Student: The target is the double-stranded RNA-binding domain of Escherichia coli ribonuclease 3. What site does the 93-residue minibinder face?

Target: DPKTRLQEYLQGRHLPLPTYLVVQVRGEAHDQEFTIHCQVSGLSEPVVGTGSSRRKAEQAAAEQALKKLEL

Starting binder: MSPEEMIKEADKILKEKGYLSKELFKKFMKAMRLAAGYPGFEYFYEYIAEAETPKELITDLATETYNLLKEVKDPEVKKALKEVSEEFLKLTQ

Tutor: The target offers helical residues Lys3, Thr4, Gln7, Glu8 and Gln11, a loop and strand from Pro16 to Val22, and a patch of Ser53, Arg54, Arg55 and Glu58. The binder approaches with helices 3, 4 and 5. All structures and outcomes here come from prediction, with nothing measured experimentally.

Student: What does the binder replacement Tyr43Asp do?

Tutor: Predicted affinity is about the same. In helix 3, tyrosine rests against target Arg54; aspartate keeps that contact and adds a salt bridge, without evident benefit. The starting design remains the running best.

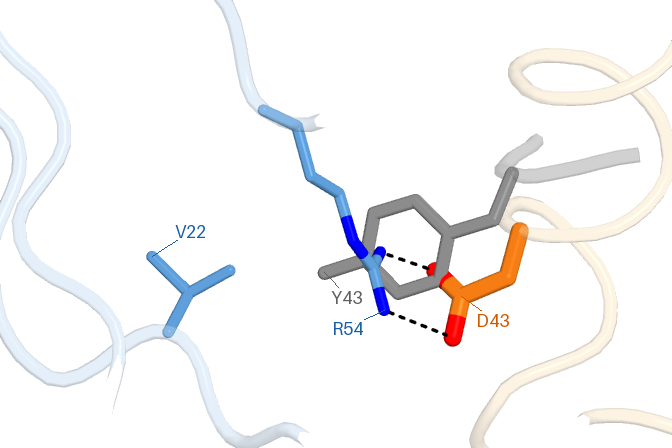
Tyr43Asp beside target Val22 and Arg54, with the old side chain gray, the new one orange and target residues blue. Only one of the repeated predictions is pictured each time, with dashes for its possible hydrogen bonds; the text counts only contacts that most of the models share.

Student: And Thr63Ser/Glu71Ile?

Tutor: They make no appreciable difference in silico. In helix 4, Thr63 hydrogen-bonds to target Gln7 and touches Tyr20, while the smaller serine only grazes them. Binder position 71 has no stable target contact either way.

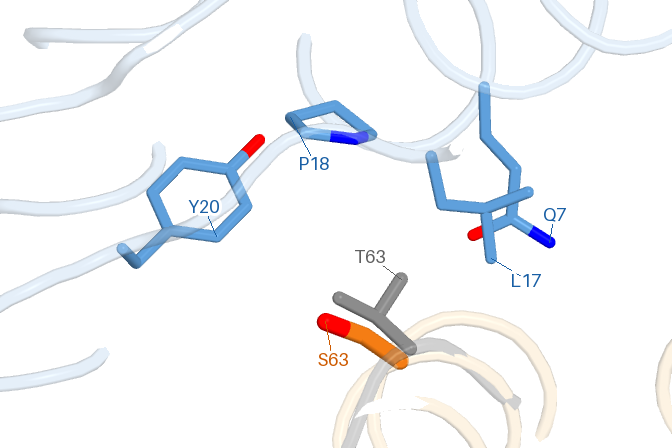
Thr63Ser near target Gln7, Leu17, Pro18 and Tyr20.

Student: How about Tyr47Asp/Thr59Val?

Tutor: This pair outperforms in silico and becomes the running best. In helix 3, Tyr47 lies against target Arg55 and hydrogen-bonds to Glu58; the negatively charged aspartate instead forms salt bridges with Arg54 and Arg55. In helix 4, Val59 gives up threonine's hydrogen bond to target Thr4 but nestles against Lys3, Thr4 and Gln7. This round alone cannot divide the credit.

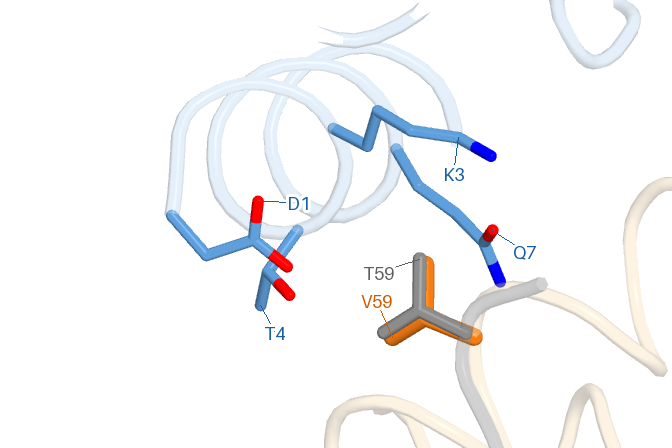
Thr59Val among target Asp1, Lys3, Thr4 and Gln7.

Student: From there, what about Met32Phe/Val59Thr?

Tutor: Predicted affinity holds level, so neither is kept. Threonine's hydroxyl restores the hydrogen bond to target Thr4, while position 32, in binder helix 2, makes no lasting target contact.

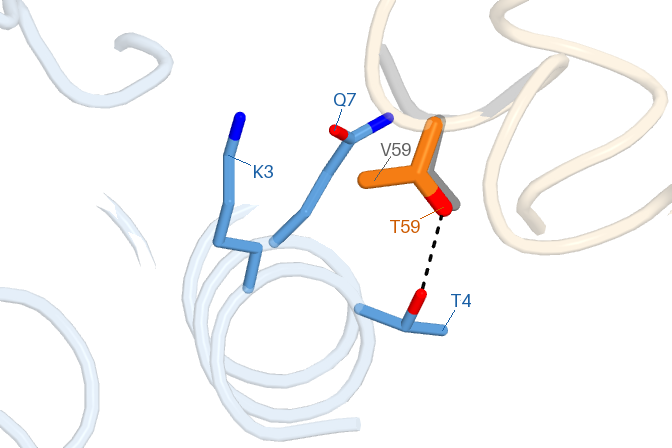
Val59Thr with target Lys3, Thr4 and Gln7.

Student: And Val59Thr alone?

Tutor: Again there is little predicted change, and valine stays. The bond to target Thr4 returns, but these similarly shaped side chains seem interchangeable, suggesting that filling the space matters more than the hydroxyl.

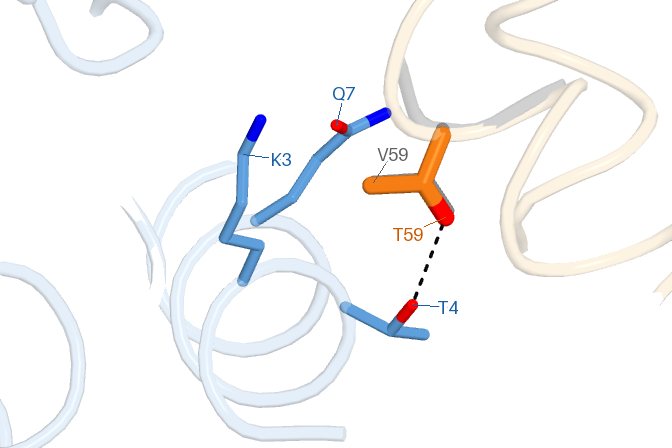
Val59Thr beside target Lys3, Thr4 and Gln7.

Student: What about Asp47Tyr alone?

Tutor: Predicted affinity is lower, so aspartate stays. Tyrosine hydrogen-bonds to target Arg54 and Glu58, but aspartate's salt bridges disappear, as do those from binder Glu46, Glu50 and Glu56 to the same arginines. This points to Asp47 as the source of the earlier gain, perhaps through charge pairing in this particular design.

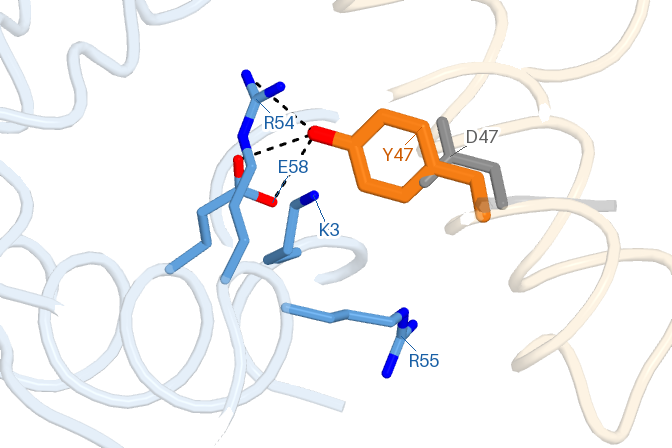
Asp47Tyr with target Lys3, Arg54, Arg55 and Glu58.

Student: How does Asp11Ala/Thr63Asn/Glu87Ala fare?

Tutor: It roughly ties the running best in silico and is set aside. Asn63 trades threonine's hydrogen bond with target Gln7 for one to the Pro18 backbone, still touching Tyr20. Binder positions 11 and 87 have no regular target partner.

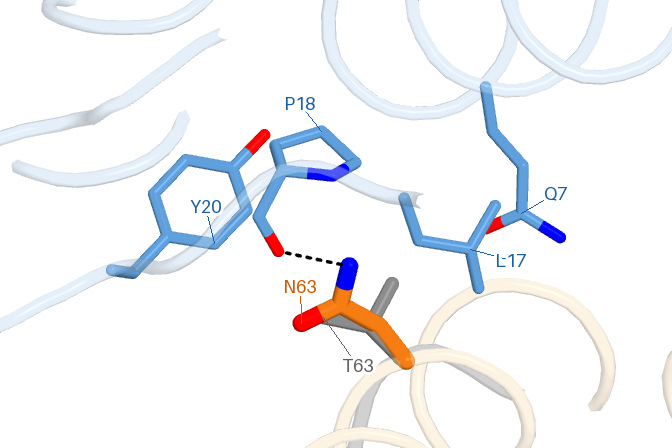
Thr63Asn near target Gln7, Leu17, Pro18 and Tyr20.

Student: And Lys55Leu/Glu64Tyr?

Tutor: Predicted affinity hardly moves, and neither carries forward. In helix 4, Leu55 still touches target Thr4 but cannot form lysine's salt bridge with Glu8. Tyr64 loses glutamate's bridge to target Arg54, and also its proximity to the like-charged Glu58, so those effects may offset.

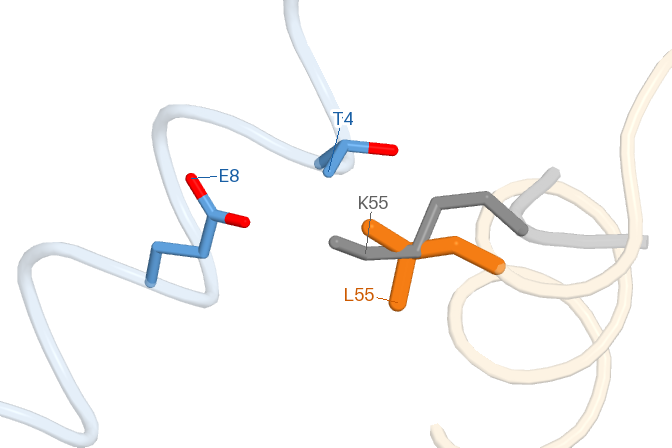
Lys55Leu beside target Thr4 and Glu8.

Student: What does Thr63Asn do by itself?

Tutor: It brings a predicted gain and joins the running best. Asparagine's amide again bonds to the backbone of target Pro18 in place of threonine's bond to Gln7, preserving the Tyr20 contact. Its longer reach may suit that loop. The accompanying alanines apparently masked the benefit earlier.

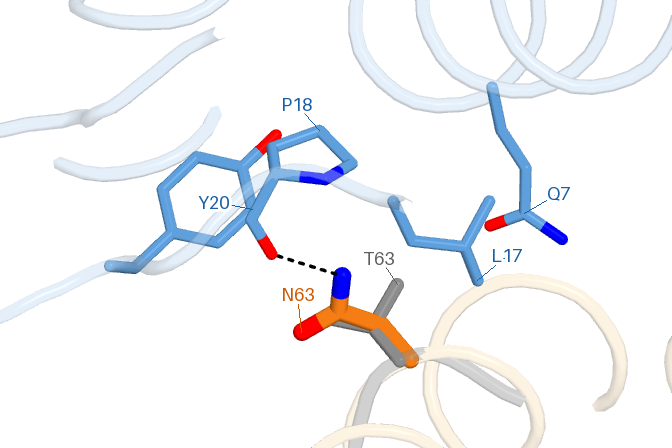
Thr63Asn with target Gln7, Leu17, Pro18 and Tyr20.

Student: What happens with Tyr66Val?

Tutor: The result is neutral in silico, and tyrosine stays. Its ring, in helix 4, covers target Pro16 and Leu17, whereas valine reaches only Leu17. Binder Asn63 switches from target Pro18 to Gln7, and binder Asn67 loses its bonds to Pro18 and Thr19, at surprisingly little cost.

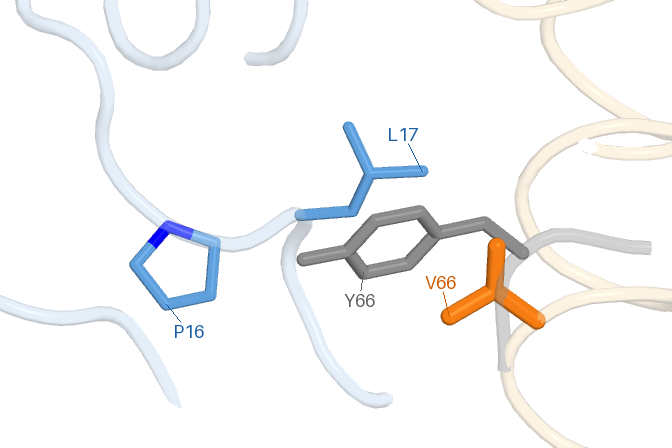
Tyr66Val beside target Pro16 and Leu17.

Student: And Met29Ile/Asp47Tyr/Lys90Glu?

Tutor: Predicted affinity is essentially unchanged, so the running best stands. Tyr47 exchanges aspartate's salt bridges for contact with target Arg55 and a hydrogen bond to Glu58. Binder positions 29 and 90 do not consistently meet the target, and the contacts leave unclear why tyrosine's earlier penalty vanishes.

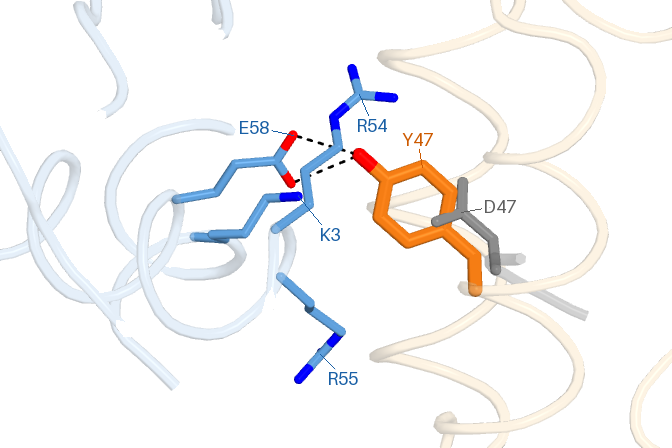
Asp47Tyr among target Lys3, Arg54, Arg55 and Glu58.

Student: What about Asn67Thr?

Tutor: It underperforms in silico and is dropped. Asn67, in helix 4, hydrogen-bonds to target Thr19 and the Pro18 backbone; the shorter, branched threonine merely brushes them. Binder Asn63 also lets go of Pro18. Poorer reach may contribute, though Tyr66Val loses the same bonds without penalty, so they cannot be the whole explanation.

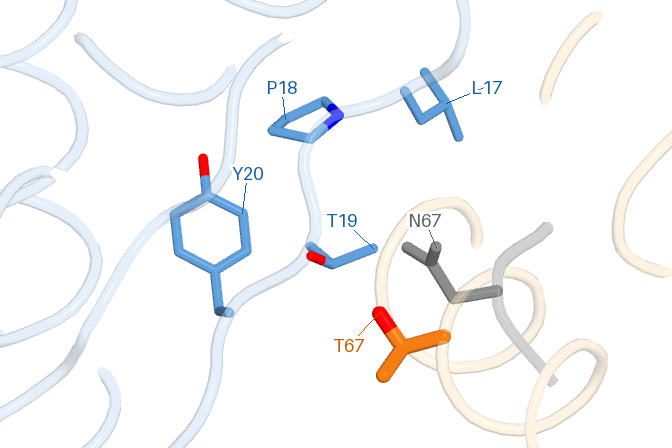
Asn67Thr near target Leu17, Pro18, Thr19 and Tyr20.

Student: How does Ala35Leu/Asp47Tyr/Ser85Thr do?

Tutor: Predicted affinity is higher, and all three enter the running best. Tyr47 replaces aspartate's salt bridges with hydrogen bonds to target Arg54 and Glu58, just as when it underperformed alone. Leu35 in helix 2 and Thr85 in helix 5 make no persistent target contact. They might adjust the binder's own packing, but no replacement is isolated here.

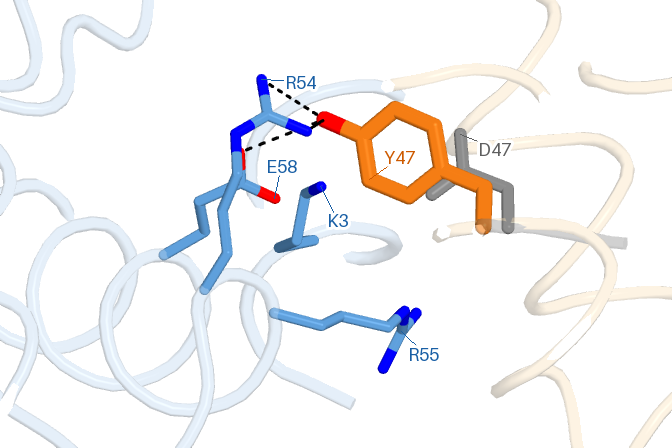
Asp47Tyr beside target Lys3, Arg54, Arg55 and Glu58.

Student: And Met29Ile/Leu91Ala?

Tutor: That is a large predicted loss, and the pair is discarded. Neither original residue steadily touches the target, yet the binder can no longer be placed reliably. Met29Ile appeared in a neutral combination earlier, so shrinking Leu91 in helix 5 may remove internal support, although that remains a guess.

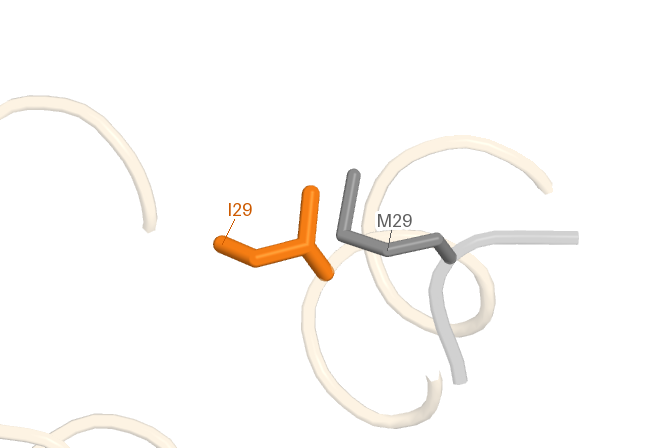
Met29Ile, with the old binder overlaid on the new pose and no target residue near enough to draw.

Student: What does Lys8Glu/Asn67Gln give?

Tutor: Lower predicted affinity, leaving the running best in place. Gln67 retains the hydrogen bond to the backbone of target Pro18, and binder position 8, in helix 1, has no stable target contact. The contacts offer no clear cause.

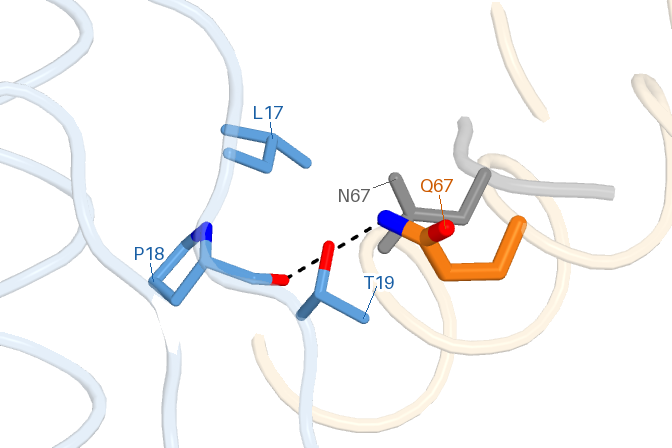
Asn67Gln with target Leu17, Pro18 and Thr19.

Student: And Phe41Ile/Asn67Gln?

Tutor: This also underperforms in silico and is not kept. Gln67 again bonds to target Pro18, while binder Tyr47 loses its bond to Arg54. Position 41, in binder helix 3, has no regular target partner. The shared glutamine may be too long, though neither round tests it alone.

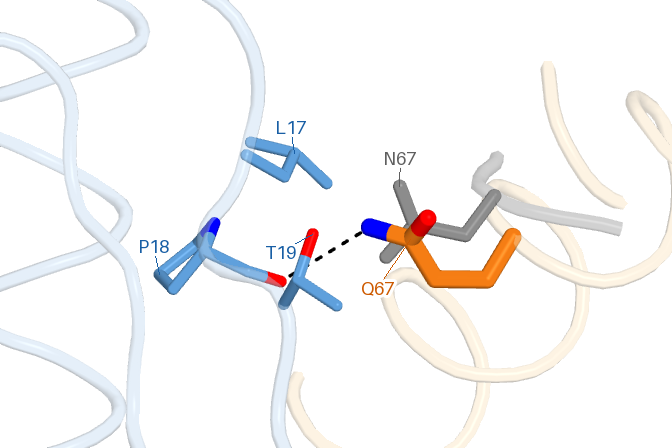
Asn67Gln beside target Leu17, Pro18 and Thr19.

Student: What about Tyr47Ile?

Tutor: It gives a predicted loss, so tyrosine stays. Isoleucine cannot make tyrosine's hydrogen bonds to target Arg54 and Glu58, and only skims Arg55, though binder Tyr43 picks up Glu58. This charged patch seems to prefer a polar group, which both tyrosine and aspartate supply.

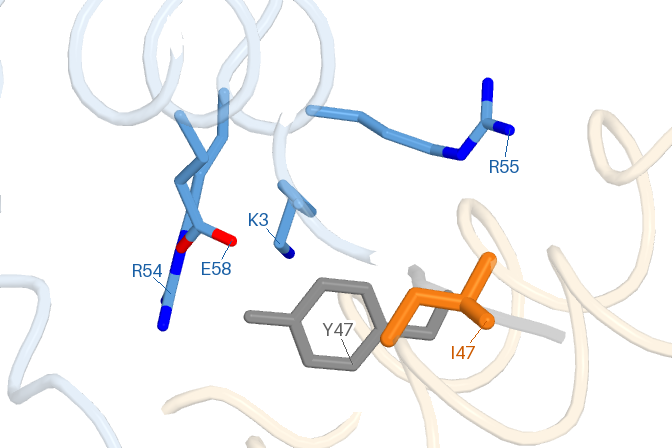
Tyr47Ile among target Lys3, Arg54, Arg55 and Glu58.

Student: Which design is best overall?

Tutor: The one carrying Ala35Leu/Thr59Val/Thr63Asn/Ser85Thr, with Tyr47 restored. It far outperforms the start in silico, and its predicted interface is moderately confident.

Its sequence: MSPEEMIKEADKILKEKGYLSKELFKKFMKAMRLLAGYPGFEYFYEYIAEAETPKELIVDLANETYNLLKEVKDPEVKKALKEVTEEFLKLTQ

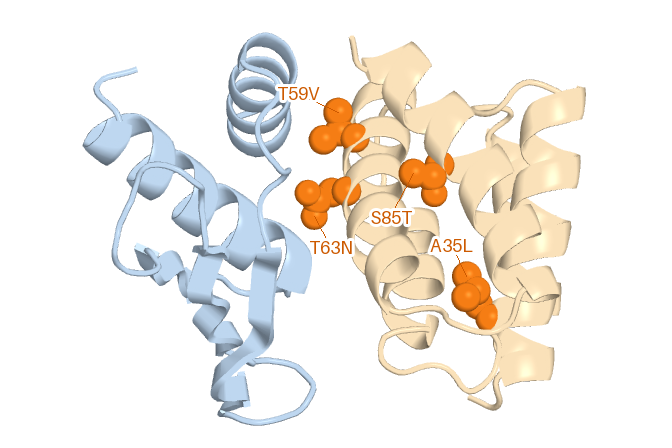
The final complex, with the target pale blue, the binder pale orange and side chains that differ from the start as orange spheres.

Student: So what does this target want from a binder?

Tutor: The predictions favor asparagines at binder positions 63 and 67, facing the backbone of target Pro18, and a compact valine or threonine at 59, against target Lys3 and Thr4. At binder position 47 they favor a polar partner for target Arg54 and its neighbors: aspartate or tyrosine, depending on the remaining sequence.

Binder Asp60 and Glu64 pair with the target's basic residues, Tyr66 covers its loop, and Thr92 bonds to its Gln7 and Gln11, though 64 and 66 tolerate change and 60 and 92 are untested. The predictions argue against isoleucine at 47, threonine and probably glutamine at 67, and Met29Ile/Leu91Ala, which shows that residues without steady target contacts can still matter greatly.